A binder for this site on the DUF1801 domain-containing protein from Chloroflexota bacterium has to solve a mixed chemical problem. Aromatic and aliphatic side chains lie among acids and bases, spread over strands, loops and a stretch of helix. Covering the nonpolar groups also takes water away from their polar neighbours, which then need new partners.

The target sequence is: MNSKITPAEFLNAYPPPLRELANALRMFVKEIVPDAVEGVNGWGLLAYRVQMGKKSAYWGWIGADGDHAHLGFEYGILLHDPKNLLEGHNLRQVRYVTIRHPREIRKRDFAKLVRQAVEIAQRSDKRALLKLEQDARGI

The starting design, an 81-residue minibinder, is: MFEALKKLFEEIKKAFKEDKKKLKELLEKFIKEYPDVIEILKKYAGISSSLNVEDIDESFLWKLEDAIDIYIAKEKKKLKQ

This is the structural model for those sequences.
């Protein structure tokens, strides 16, 4: 596993329909979080971090497979989601939204999720919050 | 089939607590032996960091466990025809 590839090279490895979906999500993230630290990590994911002085905190990723793309949220279990847009409720921590077409990007609603994800990633108590939430849900 | 997978995961959990050198060895073994689980992990869990064992935390173990659960469920569904 080697993380030397660029985001553009990562996207170009997708077949064109998946590339279009992943790129639509990438452009959306750039619009909402223009200063996001973007990179392809050692696992081959397009990963997003927020800069915190000399350190950064991971908050999300983009990936595509089959007929869809995901925008994922590292601390997804902690997000306030009154419109029930998040998927992955069988997972202990992470959540995601799925698109099968670029028009499915609900910019206002997804932006609220992204802003929360970025804010939570910056919290010093995020791990304690995770454990409390998982305990409350019995997971 | 799933016994070996579950046993390897239990070894990883134990090594996480006790022996970082062994943890690295076991994760490398897992990646080689269970690539389909790793693909599920990539799709649903978004791993934040390199394979540097000093950076692996409890959250990574939760994500790996979720990926294993998904993998097992998918394989059981195939067996039911």
């Amino acid at each position: 596993m080697n993380s030397k590839i660029t985001p553009a090279e990562f996207l170009n490895a997708y077949p064109p329909p998946l590339r279009e979906l992943a790129n639509a999500l990438r452009m959306f993230v750039k619009e909402i979080v223009p200063d996001a630290v973007e990179g392809v990590n050692g696992w081959g994911l397009l990963a997003y971090r927020v800069q915190m002085g000399k350190k950064s905190a991971y908050w999300g990723w983009i990936g595509a497979d089959g007929d869809h793309a995901h925008l994922g949220f590292e601390y997804g279990i902690l997000l306030h989601d009154p419109k029930n847009l998040l998927e992955g409720h069988n997972l202990r921590q992470v959540r995601y939204v799925t698109i099968r077409h670029p028009r499915e990007i609900r910019k206002r609603d997804f932006a609220k999720l992204v802003r929360q994800a970025v804010e939570i990633a910056q919290r010093s108590d995020k791990r304690a919050l995770l454990k409390l939430e998982q305990d409350a849900r019995g997971i | 089939m799933f016994e070996a997978l579950k046993k390897l995961f239990e070894e990883i959990k134990k090594a996480f607590k006790e022996d970082k050198k062994k943890l690295k060895e076991l994760l490398e073994k897992f990646i080689k032996e269970y690539p389909d689980v790793i693909e599920i992990l990539k799709k649903y869990a978004g791993i934040s960091s390199s394979l540097n064992v000093e950076d692996i935390d409890e959250s990574f173990l939760w994500k790996l466990e979720d990926a294993i659960d998904i993998y097992i469920a998918k394989e059981k569904k195939k067996l039911k025809q």

All structures and binding outcomes here come from computational prediction, and none has been measured.

In the starting model, binder helix 3 and the following loop lie against target Trp43 and several strand residues, including Tyr58, Asp65 and His70. Binder helix 4 meets target Glu74, the loop around Arg92 and the helix carrying Arg127. Each variant is made from the incumbent, the best design so far, and compared with it.

With p.Glu58Leu, in binder helix 4, predicted binding is stronger. The glutamate forms a salt bridge with target Lys131, whereas the leucine has no lasting contact with the target. An exposed ion pair can be worth little because water competes for both charges, but the contacts do not explain a gain. Leu58 is carried forward.

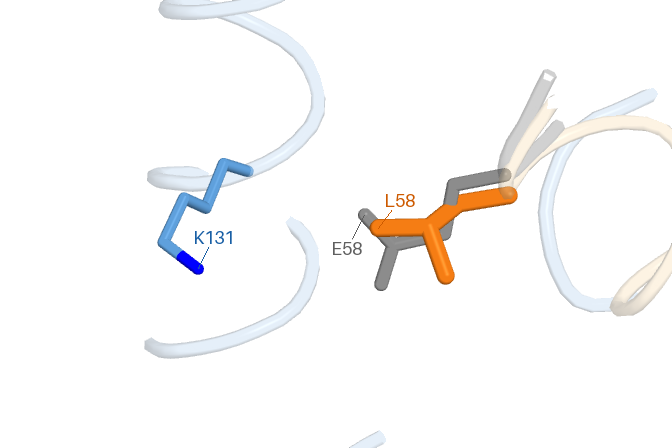
The p.Glu58Leu site, with the old side chain in gray, the new one in orange and target Lys131 in blue. Throughout, dashed lines are the polar contacts of just the one model drawn; the description keeps to bonds found in a majority of the models.

Further along helix 4, p.Asp69Asn is expected to reduce affinity. The aspartate pairs with target Arg92, while asparagine, similar in size but neutral, finds no regular partner. Packing of binder Asp66 against that arginine and of binder Leu41 against target Trp43 also disappears. The negative charge is probably what matters, and Asp69 stays.

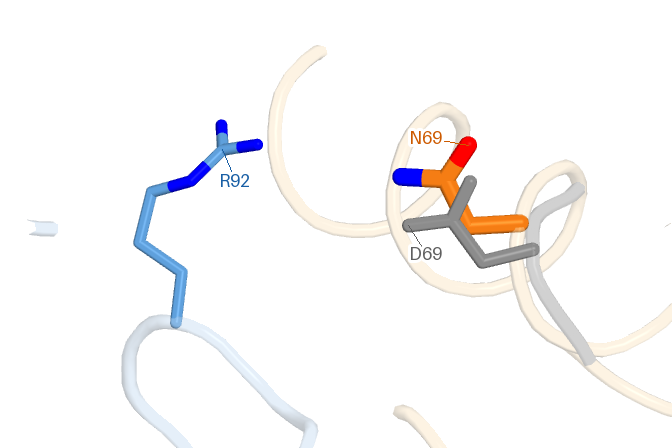
The substitution p.Asp69Asn beside target Arg92.

The substitution p.Leu51Phe, in the loop before helix 4, makes the modelled interaction weaker. Both side chains rest against target Trp43, but with phenylalanine present, binder Leu41 and Phe60 lose their contacts with it. The larger ring may crowd its neighbours around the indole. Leucine is retained.

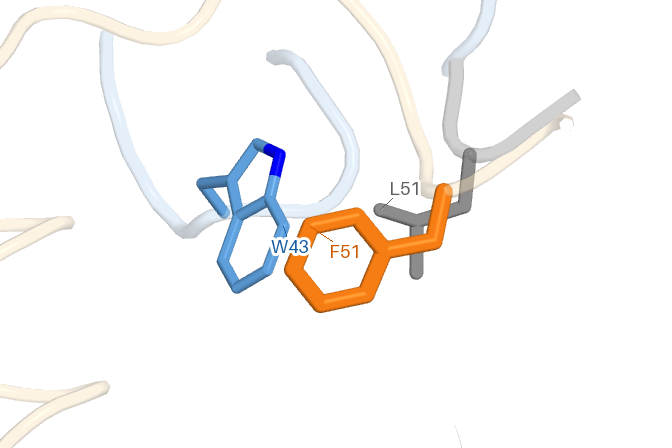
A close view of p.Leu51Phe and target Trp43.

Just after helix 3, p.Ala45Gly is expected to enhance affinity. Alanine only grazes target Trp61 and Val94, whereas glycine makes a backbone hydrogen bond to target Tyr58. Binder Lys43 also gains a backbone hydrogen bond to target Trp61, and binder Tyr44 now packs against target Leu91. Glycine has no side-chain carbon and reaches backbone angles that other residues find costly, which plausibly lets this segment settle closer. This variant becomes the incumbent.

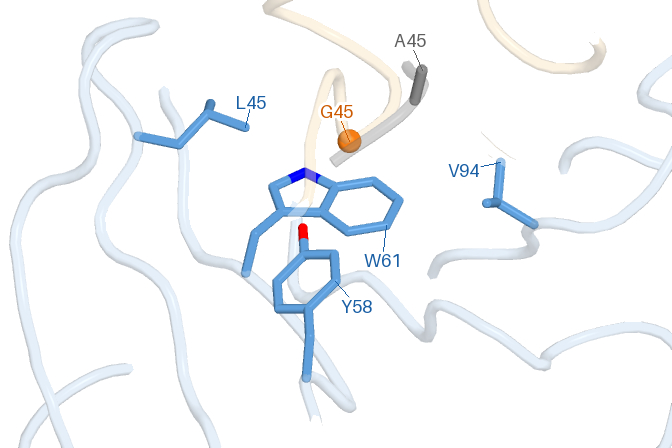
The p.Ala45Gly site among target Leu45, Tyr58, Trp61 and Val94.

In helix 3, p.Leu41Met leaves predicted binding essentially unchanged. Leucine touches target Trp43, and the more flexible methionine keeps no consistent contact. This particular contact therefore seems to contribute little on its own. The incumbent keeps Leu41.

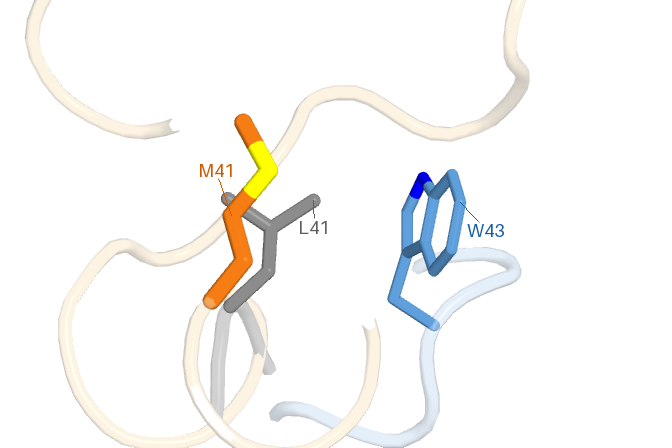
Target Trp43 shown with p.Leu41Met.

With p.Lys63Met, in helix 4, the modelled interaction gets much weaker. Lysine forms a salt bridge with target Glu74 and lies against target Val94. The variant cannot be placed reliably on the target, so its contacts are unknown. Methionine preserves a long, unbranched chain but lacks the charge, suggesting that nonpolar packing cannot replace the ion pair. The substitution is dropped.

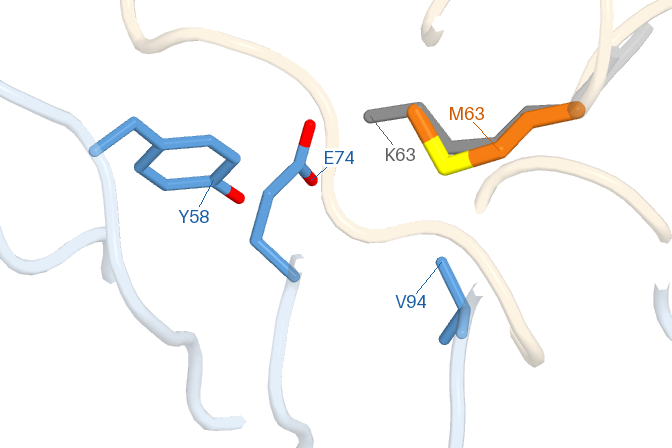
The substitution p.Lys63Met with target Tyr58, Glu74 and Val94.

At the same position, p.Lys63His is inferior by the score. Histidine hydrogen-bonds to target Glu74 and packs against Glu74, Gln93 and Val94, but the salt bridge is gone. Binder Lys43 also loses its contacts with target Trp61, His68 and His70. A polar but mostly neutral ring appears to be a partial substitute for lysine, which would explain why it costs less than methionine. Lys63 remains.

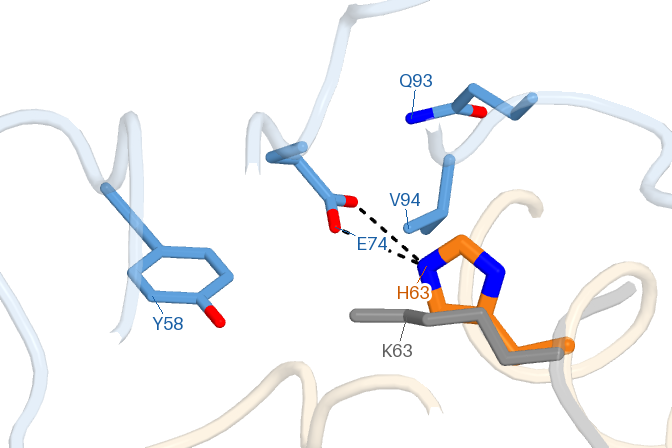
The p.Lys63His site with target Tyr58, Glu74, Gln93 and Val94.

One helical turn onward, p.Asp66Tyr is expected to reduce affinity sharply. The aspartate packs against target Leu91 and Arg92, hydrogen-bonds to the backbone of Arg92 and forms a salt bridge with its side chain. A bulky, neutral phenol is unlikely to reproduce this arrangement, and no dependable bound structure emerges. Asp66 is kept.

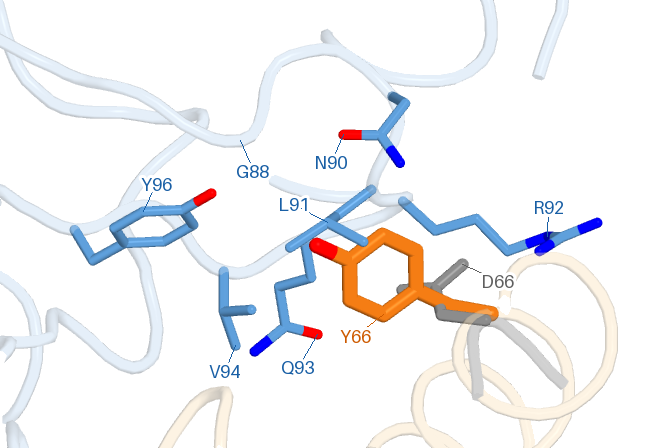
The p.Asp66Tyr variant laid onto the earlier design's pose, near target Asn90, Leu91, Arg92 and Tyr96.

Back in the loop after helix 3, p.Gly45Thr gives weaker predicted binding. Threonine brushes target Trp61 and Val94, much as alanine does, and lacks glycine's backbone bond to target Tyr58. The contacts of binder Lys43 with target Trp61 and binder Tyr44 with target Leu91 vanish too, although binder Ser49 gains a backbone hydrogen bond to target Trp43. A side chain here apparently undoes the closer fit, and Gly45 stays.

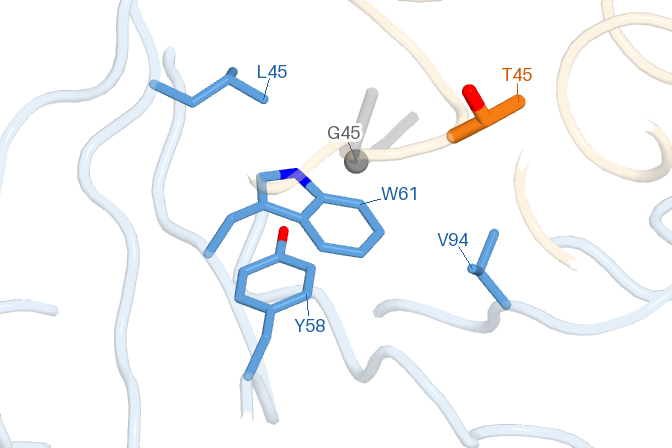
Target Leu45, Tyr58, Trp61 and Val94 around p.Gly45Thr.

A variant combining p.Ile31Leu in helix 2 with p.Asp66Arg in helix 4 is far inferior by the score. In the incumbent, Ile31 touches target Trp43 and Asp66 engages target Leu91 and Arg92; the variant's placement is too uncertain to interpret. Setting a positive charge against target Arg92 is a plausible cause, but the two substitutions are not tested separately. Neither is adopted.

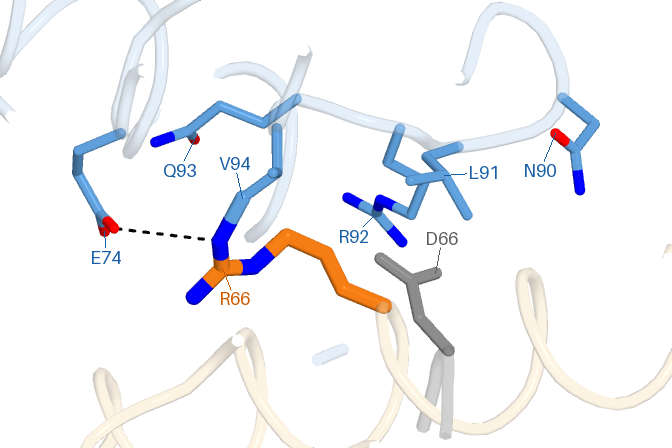
The p.Asp66Arg site with target Glu74, Leu91, Arg92 and Gln93.

Near the end of helix 3, p.Lys43Glu weakens the modelled interaction. Lysine's salt bridge with target Asp65 gives way to two negative charges close together. Glutamate still hydrogen-bonds to target His68 and packs against His70, but its backbone bond goes to target His70 instead of Trp61. Binder Tyr44 loses target Leu91, and the bond to target Tyr58 shifts from binder Gly45 to Gly46. New links from binder Ser49 to target Trp43 and binder Asp57 to target Arg127 seem insufficient to offset the likely repulsion. Lys43 is retained.

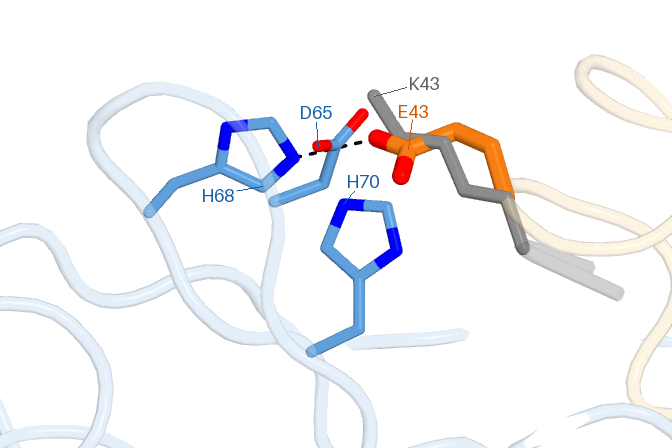
The substitution p.Lys43Glu beside target Asp65, His68 and His70.

With the loop substitution p.Gly45Met, predicted binding is much weaker. Methionine reaches target Leu91, binder Gly46 takes over the bond to target Tyr58, and binder Asp57 pairs with target Arg127. However, binder Lys43 loses its contacts with target Trp61, His68 and His70. The added nonpolar contact seems to come at the price of displacing the end of helix 3. The incumbent stands.

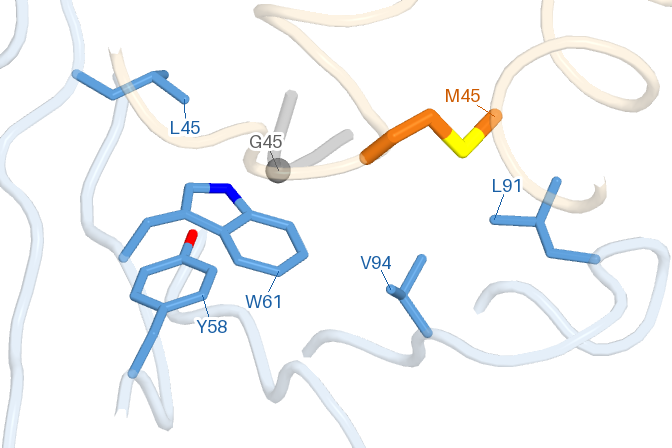
The p.Gly45Met site among target Leu45, Tyr58, Trp61, Leu91 and Val94.

Next door in helix 3, p.Tyr44Ala is expected to reduce affinity greatly. The tyrosine lies against target His70, Leu91 and Tyr96, a span that a methyl group cannot cover. Losing that buried surface is the likely cause, though the variant yields no trustworthy complex to inspect. Tyr44 stays.

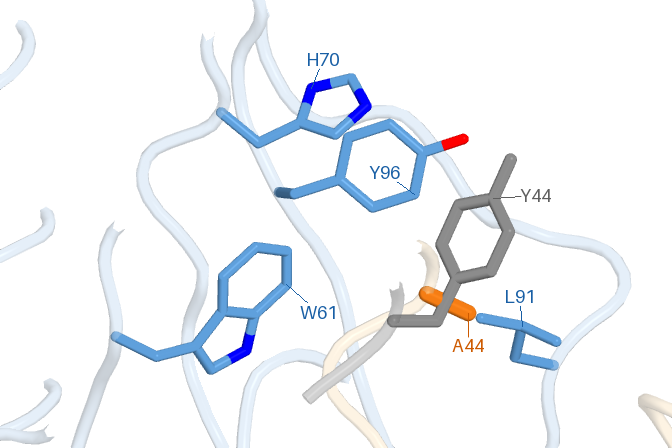
Target Trp61, His70, Leu91 and Tyr96 around p.Tyr44Ala.

When p.Gly45Phe in the loop accompanies p.Asp69Glu in helix 4, the modelled interaction gets far weaker. The original residues bond to target Tyr58 and Arg92, respectively, and their replacements cannot be located with confidence. A large ring at binder position 45 fits the trouble seen with threonine and methionine, but the longer acid may contribute as well. Both are discarded.

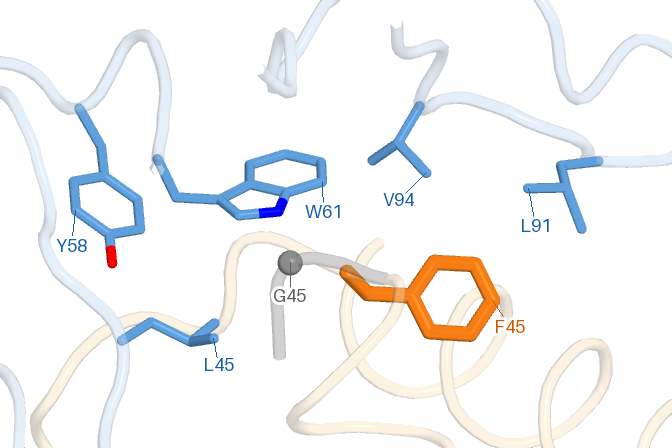
A close view of p.Gly45Phe with target Leu45, Tyr58, Trp61, Leu91 and Val94.

The loop variant p.Leu51Lys is about level with the incumbent by the score. Leucine's packing against target Trp43 dwindles to a glancing contact, while binder Asp57 gains a salt bridge with target Arg127. Either these changes offset each other or the leucine contributes little. A flexible chain seems easier to accommodate here than phenylalanine's ring, but Leu51 is kept.

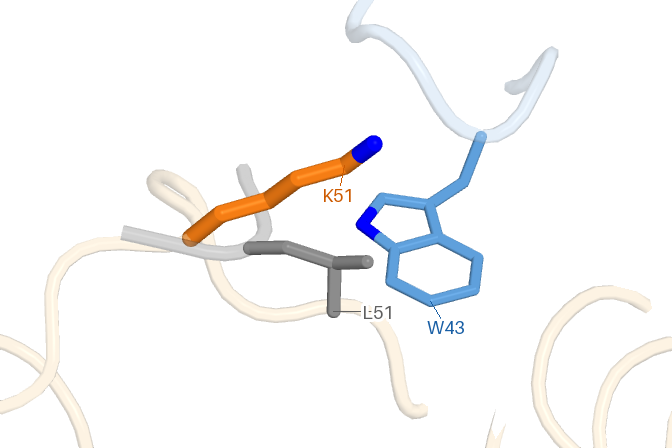
The substitution p.Leu51Lys next to target Trp43.

In helix 4, p.Asp66Ser makes predicted binding much weaker. No reliable binding geometry is found to replace the aspartate's hold on target Leu91 and Arg92. Because serine is small, excess bulk cannot explain every result at this position. Serine, tyrosine and arginine all lack the carboxylate, which points to that group as the requirement. Asp66 remains.

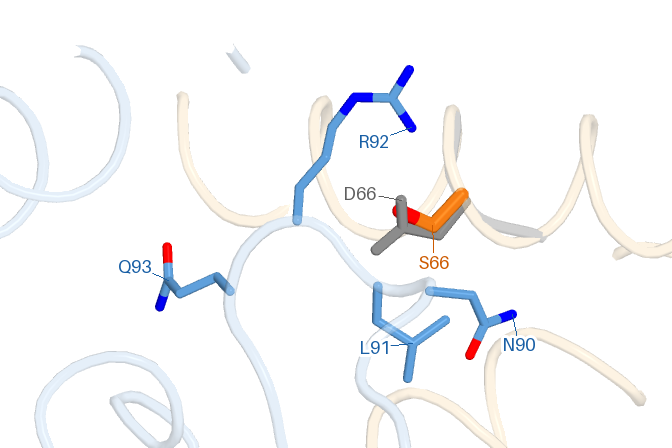
The p.Asp66Ser variant laid onto the earlier design's pose, with target Asn90, Leu91, Arg92 and Gln93.

Together, p.Ile47Pro in the loop and p.Leu58Glu in helix 4 are expected to enhance affinity. Proline preserves isoleucine's packing against target Trp43 and adds a backbone hydrogen bond to target Asn41, while binder Ser49 gains one to target Trp43. Where leucine has no regular partner, the restored glutamate forms a salt bridge, now with target Arg127 rather than Lys131. Proline may stiffen the loop in a suitable shape, and the new ion pair may help, although removing this glutamate is favorable in the starting design. Neither substitution can be credited alone, and both are carried forward.

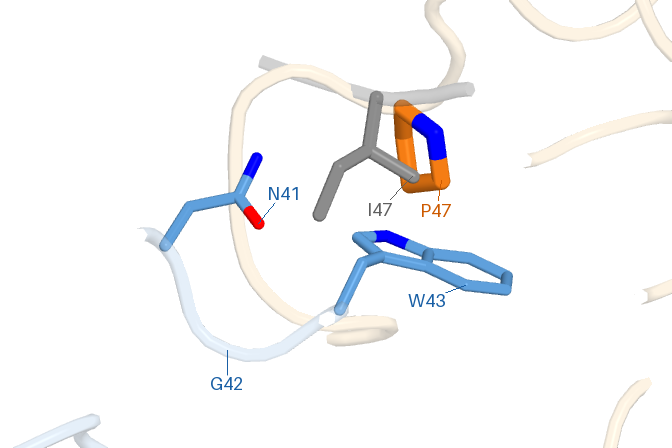
The p.Ile47Pro site with target Asn41, Gly42 and Trp43.

On this new incumbent, p.Lys43Leu in helix 3 weakens the modelled interaction. Leucine retains the backbone hydrogen bond to target Trp61 but loses the salt bridge with target Asp65, the hydrogen bond to His68 and the packing against His70. Taken with the glutamate variant, this suggests that lysine makes a useful contribution beyond simply avoiding repulsion. Lys43 is kept.

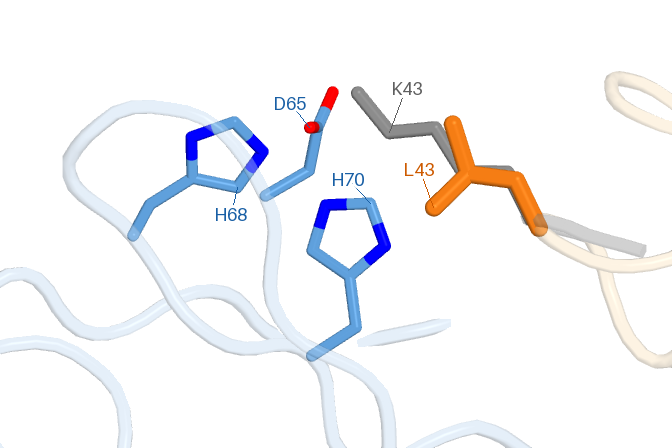
Target Asp65, His68 and His70 shown with p.Lys43Leu.

The best design overall is the variant that introduces Pro47 and restores Glu58. It differs from the start only by p.Ala45Gly and p.Ile47Pro, and its predicted binding is much stronger, with a confidently modelled interface.

Its sequence is: MFEALKKLFEEIKKAFKEDKKKLKELLEKFIKEYPDVIEILKKYGGPSSSLNVEDIDESFLWKLEDAIDIYIAKEKKKLKQ

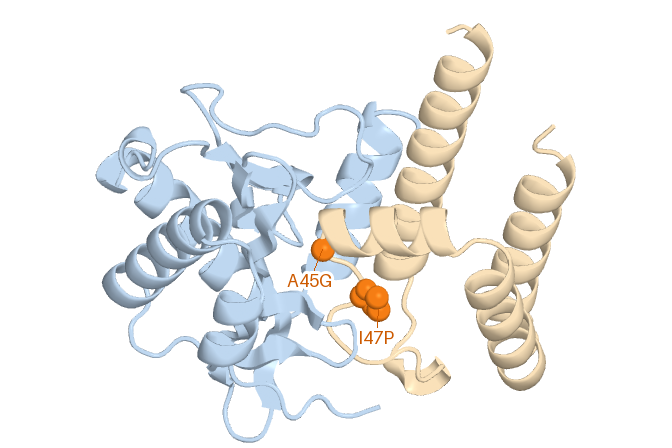
The whole final complex, with the target pale blue, the binder pale orange and the side chains that differ from the start as orange spheres.

The predictions favor a binder that matches this target's charges locally. Binder position 66 calls for aspartate, which meets both the backbone and the side chain of target Arg92, supported by binder Asp69. Lysines are preferred at binder positions 63 and 43, opposite target Glu74 and Asp65. Binder position 44 needs a large side chain such as tyrosine to cover target Leu91 and Tyr96.

In the binder loop, the models favor glycine at 45 and support proline at 47 when combined with Glu58. Target Trp43 is covered by binder Ile38, Leu41, Lys42, Pro47 and Leu51, of which positions 41 and 51 tolerate some change. The changes to avoid are neutralizing or reversing the matched charges at binder positions 43, 63, 66 and 69, truncating Tyr44, adding a side chain at 45 and placing phenylalanine at 51.